# Reading the interface between a minibinder and a YdhG-like protein

The binder covers a mixed surface on its target, a YdhG-like domain-containing protein. Strands present a tryptophan, histidines and valines, a nearby helix adds a tyrosine, and the surrounding loops are rich in lysine and arginine.

Target sequence: MPLRPAEGAPEKLIPVFQELKKLLVPFAAGLKVTDEPRHYALTGPSTPASRGKEVWFGGAVVAKRYVSFHLMPVYAFPDLLRNVSPALKQRMQGKSCFNFTRIDPELISELKRLVKSGYARFKKEGLISS

The starting design, a helical minibinder of 91 residues: SEAMDVILAPMEFERLIALAAQDEELAEEIREILKEFDEEFDRMLERFRRSRGKGRRGYTESEKRKLRKFRAKVMKKLAEAKERYLRRRAQ

Predicted complex (target, then binder):
């Protein structure tokens, strides 16, 4: 009889991490990629709009009890969240992080669209160069 | 714009934020810093908006200085959190 979920059990979270990572992989061309067993991140090289500084686009990180999905465009441009469902909003922590313990196909599809919108917005604003 | 520079400041700390996934003390510290930063920043921008006439676009030189100082404050707080984390890990 389990009394609580196993804490610090990244093996159970690895499938969740892999699915969330898949949302970012299509956008990796031209970005700096961190690709580690529990940490995937895309960082844009410096641009004139970022005043010479590298800009984090997004990532997925395996935490102790969940996988955190970070999408920095929604932090920089909150209007991107205008049509986000209440269910996806409930997964948010802060202004740019979405926490998951399991995969919900409907939420993943919604998040996929949000990632595409965020990427397009960063390109439009010059934070990611073509 | 100087407001965008402030928004982008935490994005320079991606690796630190990722390390927080493995360190609950760092995670709480980062969360507090970013929460306080976001609340204070929103209040600052609201004050700028209230002082603005309908036709004015962009920030005054005074507003730009305030934004640069605020960015420096955020960068300093995140750097200090990183240093505290590194000191804990080095012992």
């Amino acid at each position: 009889m389990p009394l609580r979920p196993a804490e610090g059990a990244p093996e159970k979270l690895i499938p969740v991490f892999q699915e969330l990572k898949k949302l970012l992989v299509p956008f990796a061309a031209g970005l700096k990629v961190t690709d580690e067993p529990r940490h995937y991140a895309l960082t844009g090289p410096s641009t004139p709009a970022s005043r010479g500084k590298e800009v984090w686009f997004g990532g997925a990180v395996v935490a102790k009890r969940y996988v955190s999905f970070h999408l920095m465009p929604v932090y920089a441009f909150p209007d991107l969240l205008r049509n986000v469902s209440p269910a996806l909003k409930q997964r948010m922590q802060g202004k740019s992080c979405f926490n998951f313990t399991r995969i919900d196909p409907e939420l993943i599809s919604e998040l996929k669209r949000l990632v595409k919108s965020g990427y397009a917005r960063f390109k439009k604003e010059g934070l990611i160069s073509s | 714009s100087e407001a965008m520079d402030v928004i982008l400041a935490p994005m320079e700390f991606e690796r630190l934020i990722a390390l927080a996934a493995q360190d609950e003390e760092l995670a709480e510290e980062i969360r507090e810093i970013l929460k306080e930063f976001d609340e204070e920043f929103d209040r600052m921008l609201e004050r700028f908006r209230r002082s603005r006439g309908k036709g004015r676009r962009g920030y005054t030189e005074s507003e730009k200085r305030k934004l640069r100082k605020f960015r420096a404050k955020v960068m300093k707080k995140l750097a200090e959190a990183k240093e505290r984390y590194l000191r804990r890990r080095a012992q």

Every verdict on binding comes from a prediction of the interface, so structures and outcomes alike are computed rather than measured. Each variant is compared with the parent sequence, the best design so far. Target residues are marked as such, and all others belong to the binder.

## Helix 1 against the strands and loops

What happens with E14->I, in the binder's first helix?

Prediction: The edit is expected to reduce affinity greatly. E14 hydrogen-bonds to target H39 and rests against target A41 and W56. With isoleucine, the binder has no reliable placement, perhaps because a branched hydrocarbon cannot replace that polar bond.

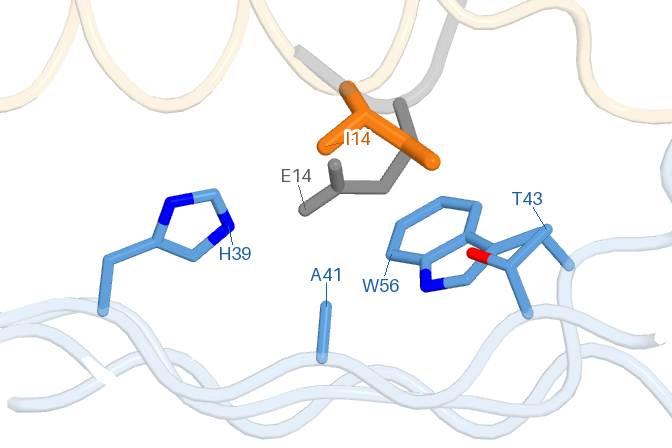
E14->I beside target H39, A41, T43 and W56, with the old side chain gray, the new one orange and target residues blue. Dashes in these pictures mark polar contacts in a single prediction; the discussion ignores those that don't recur across predictions.

What does D5->S do near the start of that helix?

Prediction: Here the edit is expected to reduce affinity. D5 has no stable partner, and serine only grazes target A49. The negative charge may help at a distance, since target R51 lies in the same loop.

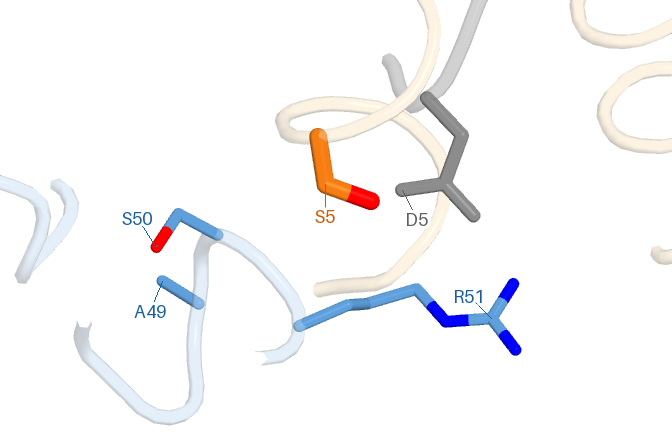
D5->S with target A49, S50 and R51.

How does a small side chain fare, as in E14->A?

Prediction: A large reduction in affinity is expected. Alanine suits helices but cannot form glutamate's bond to target H39, and no convincing bound arrangement emerges. Isoleucine's branching is therefore unlikely to be the whole explanation at this position.

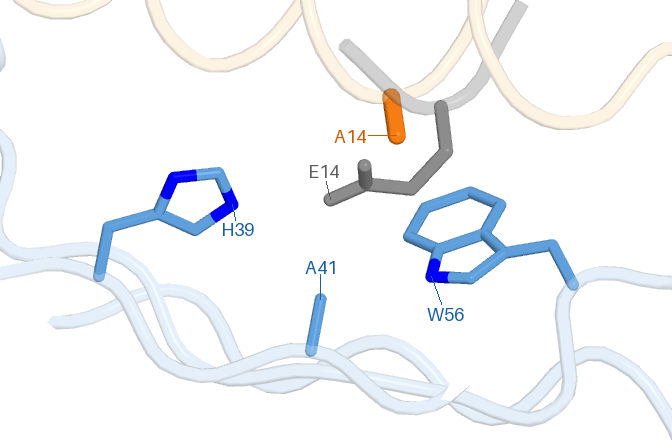
E14->A with target H39, A41 and W56.

Suppose the acid at position 5 grows longer, with D5->E?

Prediction: This is expected to reduce affinity. Unlike aspartate, glutamate settles against target R51, while M4 gains target E125 and L127, and M11 gains target K32. These contacts do not explain the loss, but charge alone is evidently not enough here.

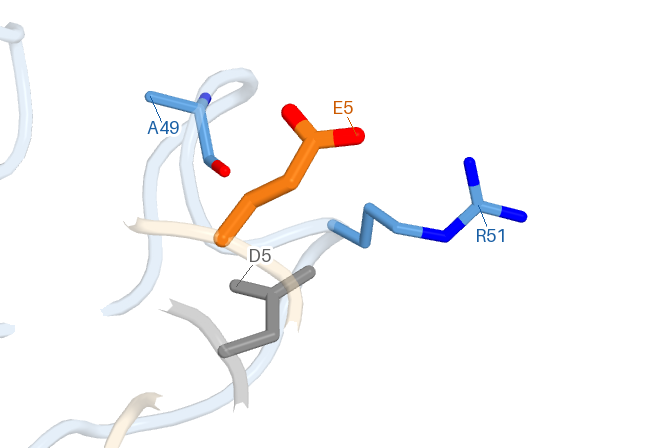
D5->E near target A49 and R51, with the old binder laid onto the new pose.

## Helix 2 and the loop before it

What follows from reversing a charge in helix 2, with D38->R?

Prediction: The reversal is expected to reduce affinity sharply. D38 lies against target K95, whereas the arginine variant cannot be placed with confidence. Repulsion between two positive side chains is a plausible cause.

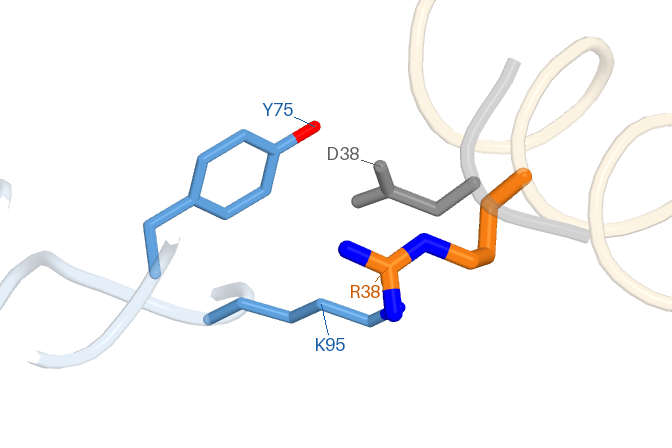
D38->R near target Y75 and K95, with the variant laid onto the earlier design's pose.

And Q22->M, in the loop between helices 1 and 2?

Prediction: Affinity is expected to be much reduced. Q22 hydrogen-bonds to the backbone of target V62, and with methionine the binding mode becomes uncertain. A hydrophobic side chain may be ill suited to this polar spot.

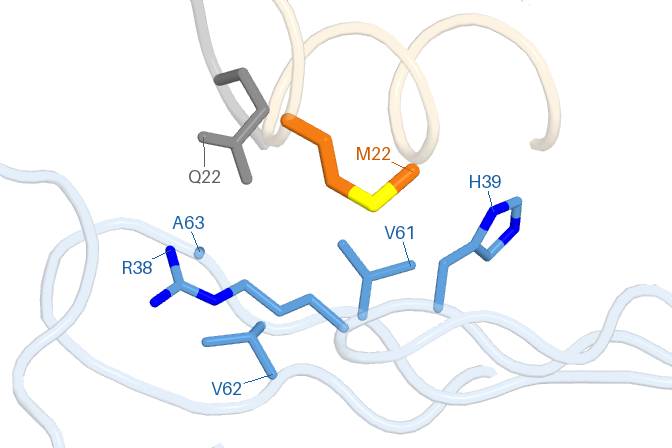
Q22->M with target R38, H39, V61, V62 and A63.

## The strand surface and its rim

Does one methylene group matter, as in E14->D?

Prediction: The shorter acid is expected to reduce affinity greatly. Aspartate still touches target W56, but loses the hydrogen bond to target H39 and the contact with target A41. Since the charge is unchanged, reach seems to matter.

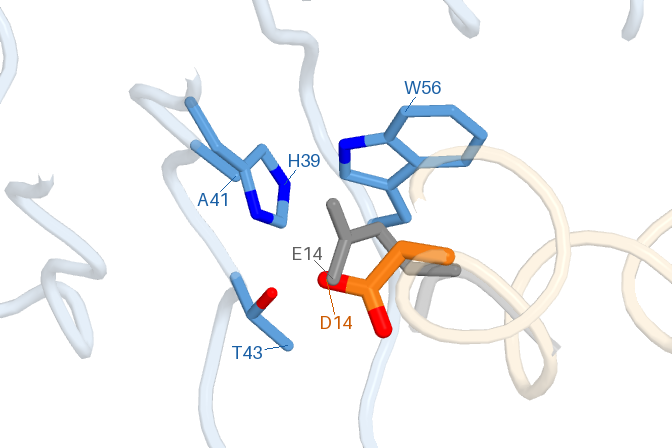
E14->D with target H39, A41, T43 and W56.

What about trading one base for another in helix 3, R71->K?

Prediction: The trade is expected to reduce affinity. R71 only brushes target K53, and lysine holds no steady contact. Elsewhere I7 loses target Y75, so the cost may be indirect.

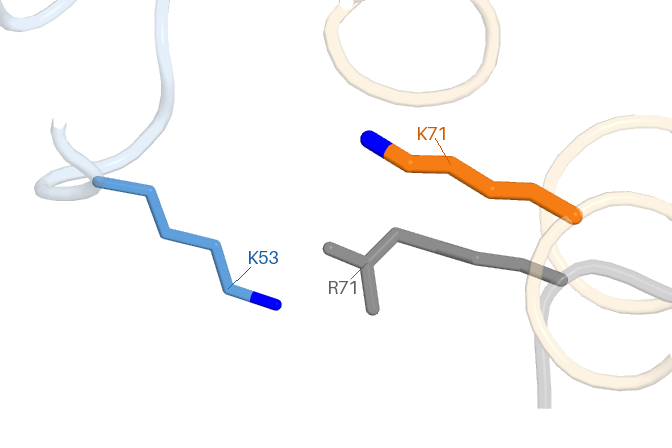
R71->K with target K53.

How does the long, flexible side chain of E14->M behave?

Prediction: Methionine is expected to reduce affinity by a wide margin. The parent's fit against target H39, A41 and W56 gives way to an uncertain placement. Length without a carboxylate appears insufficient.

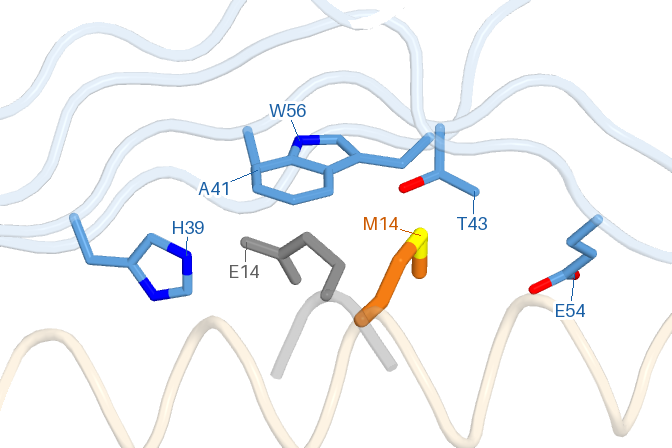
E14->M near target H39, A41, T43, E54 and W56, with the variant laid onto the earlier design's pose.

What comes of shortening another acid in helix 1, with E12->D?

Prediction: Reduced affinity is expected. Neither side chain has a lasting target contact, yet the binder shifts. A3 meets target F77 and M4 meets target S50 and L127, while L8 leaves target V55 and L127. The new packing may not repay what L8 gives up.

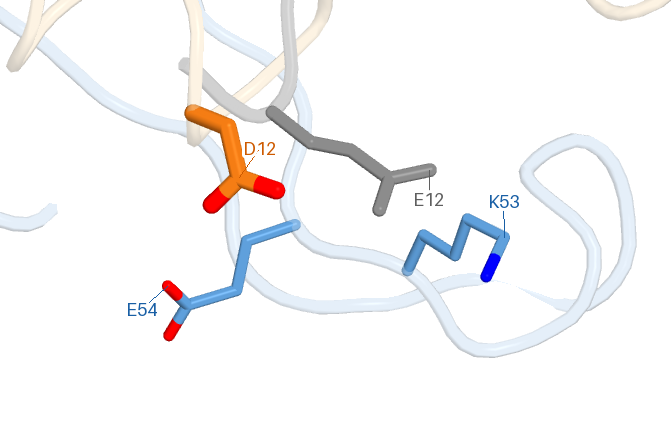
E12->D with target K53 and E54.

What if the loop takes on a charge through A21->D?

Prediction: This edit is expected to reduce affinity severely. A21 nestles against target V61 and A63, and the aspartate variant finds no dependable pose. A larger, charged group probably pays both for crowding and for shedding water beside these nonpolar residues.

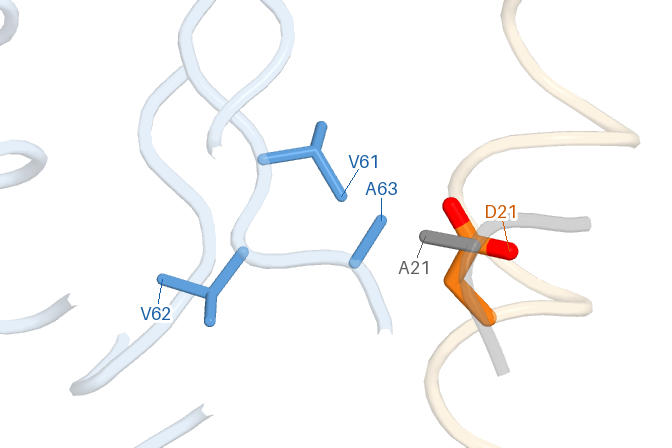
A21->D with target V61, V62 and A63.

How does helix 1 respond to I7->V?

Prediction: Valine is expected to reduce affinity. I7 leans on target Y75, whereas the smaller valine contacts target A76, and M4 picks up target L127. An alanine likely offers less packing surface than the aromatic ring.

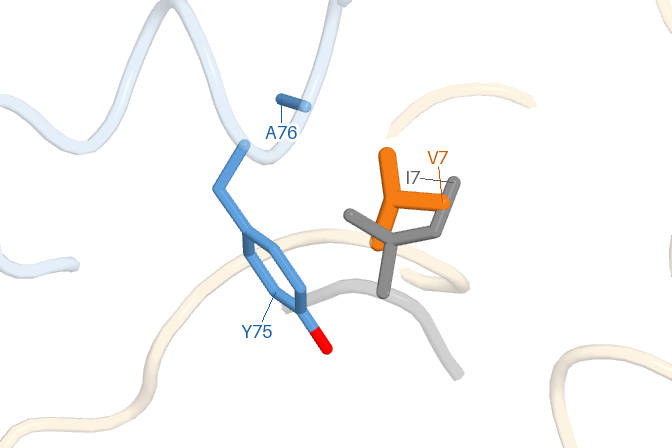
I7->V with target Y75 and A76.

What is the effect of neutralizing a charge in helix 1, with R15->Q?

Prediction: A steep reduction in affinity is expected. R15 makes only glancing contact with target T34 and H39, and glutamine keeps neither. Such light contacts hardly explain the size of the loss, though attraction to nearby target E36 could contribute.

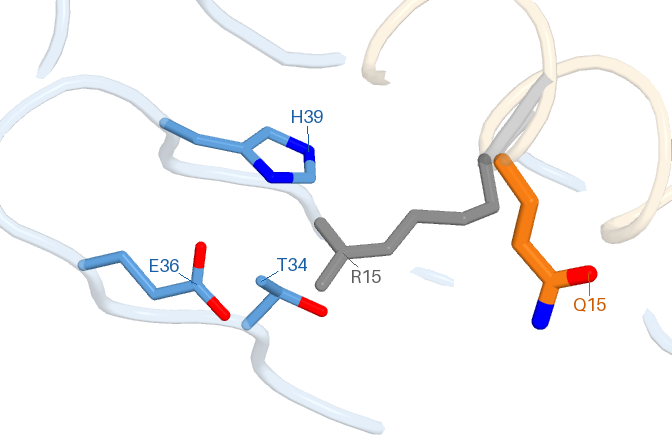
R15->Q with target T34, E36 and H39.

Where does E14->L leave the design?

Prediction: Leucine is expected to reduce affinity greatly. It cannot hydrogen-bond to target H39 as glutamate does, and no trustworthy pose results. Together, the variants at position 14 suggest a need for both glutamate's length and its polar tip.

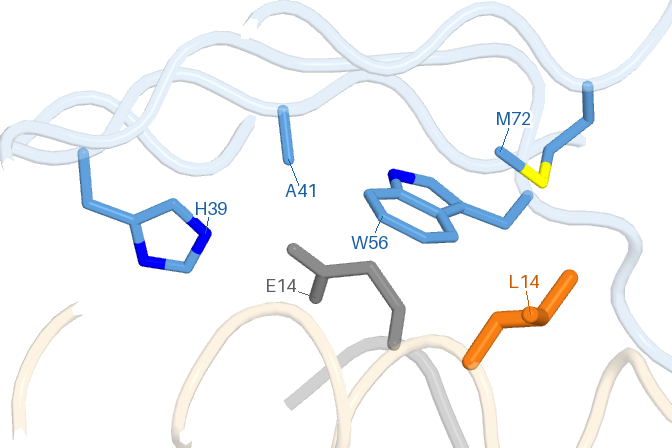
E14->L with target H39, A41, W56 and M72.

## The loop and the tyrosine patch

What happens when the loop's amide becomes an acid, Q22->E?

Prediction: The edit is expected to enhance affinity. The hydrogen bond to the backbone of target V62 disappears, and E22 has no fixed partner. The binder shifts, bringing P10 onto target Y75 and M11 onto target W56, while L8 leaves target V55 and L127.

That hydrogen bond thus seems dispensable, and its loss alone is unlikely to explain Q22->M. Glutamate stays polar and may suit the positive loop nearby, or the gain may come from the repacking. This variant becomes the parent sequence.

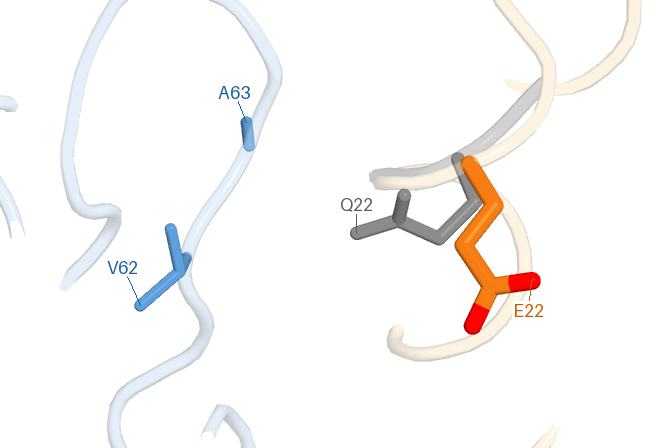
Q22->E with target V62 and A63.

With E22 in place, what does P10->I do in helix 1?

Prediction: It is expected to enhance affinity greatly. Both proline and isoleucine sit against target Y75, but their neighbors rearrange. M11 moves from target W56 to target Y75, and E12 loses a contact with target K53. E14 exchanges its hydrogen bond to target H39 for one to target H70, against which it also rests.

Proline lacks the backbone amide hydrogen that helices use, so replacing it may let helix 1 seat better while keeping a hydrophobic group on the ring. The edit is carried forward, and the parent sequence now holds P10->I + Q22->E.

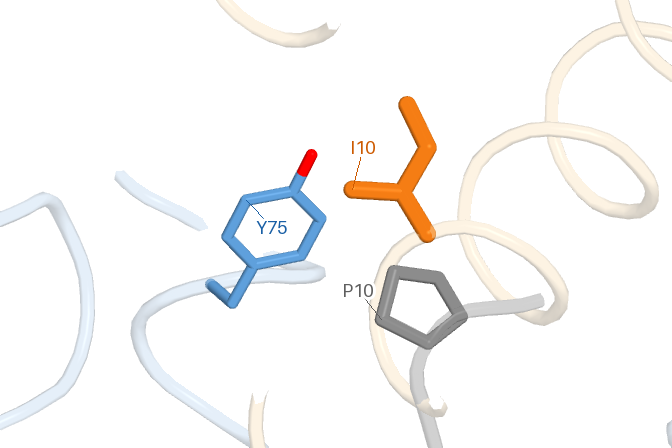
P10->I with target Y75.

## Along helix 2

What results from exchanging an aromatic ring for a charge, F41->R?

Prediction: The exchange is expected to reduce affinity sharply. Neither residue steadily touches the target, yet M4 loses target F77, M11 loses target Y75, and E14 loses its hydrogen bond to target H70. L8 now meets target R51, M11 meets target V55, and R89 forms a salt bridge with target E36, apparently without compensating. F41 may support the binder's own fold and so help position helix 1.

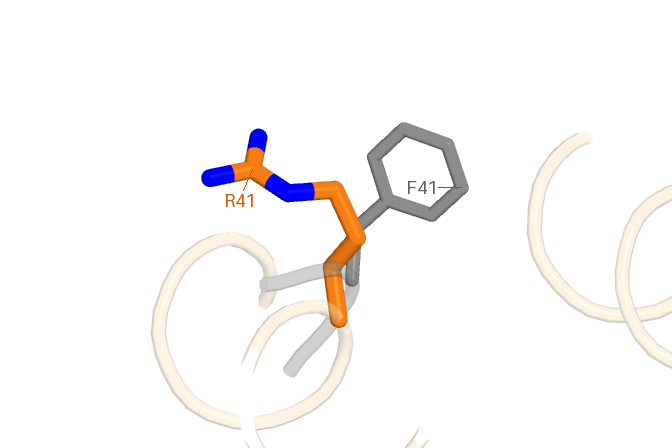
F41->R, with the old binder laid onto the new pose and no target residue close enough to draw.

And what of a shorter acid in the same helix, E39->D?

Prediction: Affinity is expected to stay about the same. Neither acid engages the target consistently, and the charge is preserved. The parent sequence keeps E39.

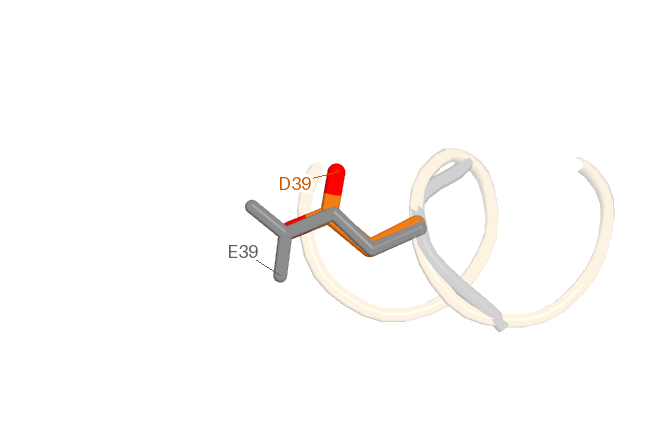
E39->D, with no target residue close enough to draw.

## The interface as a whole

The best design carries P10->I + Q22->E, which together are expected to enhance affinity greatly over the start. Its interface is predicted with confidence.

Final sequence: SEAMDVILAIMEFERLIALAAEDEELAEEIREILKEFDEEFDRMLERFRRSRGKGRRGYTESEKRKLRKFRAKVMKKLAEAKERYLRRRAQ

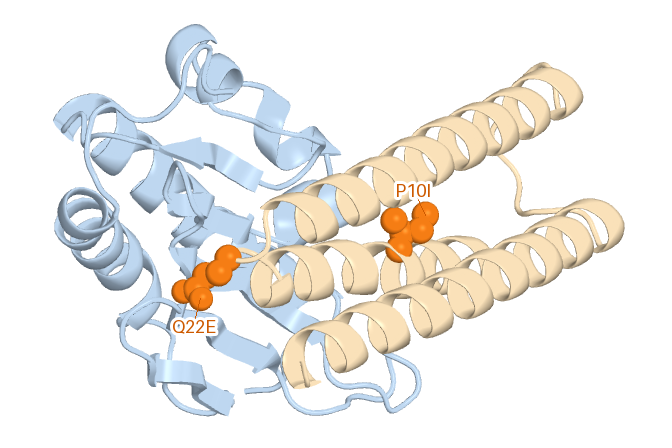
The final complex, with the target pale blue, the binder pale orange and the side chains of P10->I + Q22->E as orange spheres.

So what does this target want from a binder? The predictions favor a hydrophobic face on helix 1, with I7, I10 and M11 gathered around target Y75 and M4 on target F77. Isoleucine is preferred to valine at position 7 and to proline at position 10. Position 14 favors glutamate over every alternative tried: in the final model it lies against target W56, H70 and M72 and hydrogen-bonds to target H70 and S96. Beside it, arginine is preferred to glutamine at position 15, which ends up on target W56.

In the loop, the predictions favor a small, nonpolar A21 against target V61 and A63, and glutamate at position 22. Acids meet the target's positive rim: D5 pairs with target R51, E24 with target R65 and D42 with target K95, while D38 touches that lysine and hydrogen-bonds to target Y75.

The predictions argue against hydrophobic or shortened side chains at position 14, aspartate at 21, methionine at 22, and arginine at 38 or 41. Even conservative edits at positions with little direct contact, such as 5, 12 and 71, are expected to reduce affinity.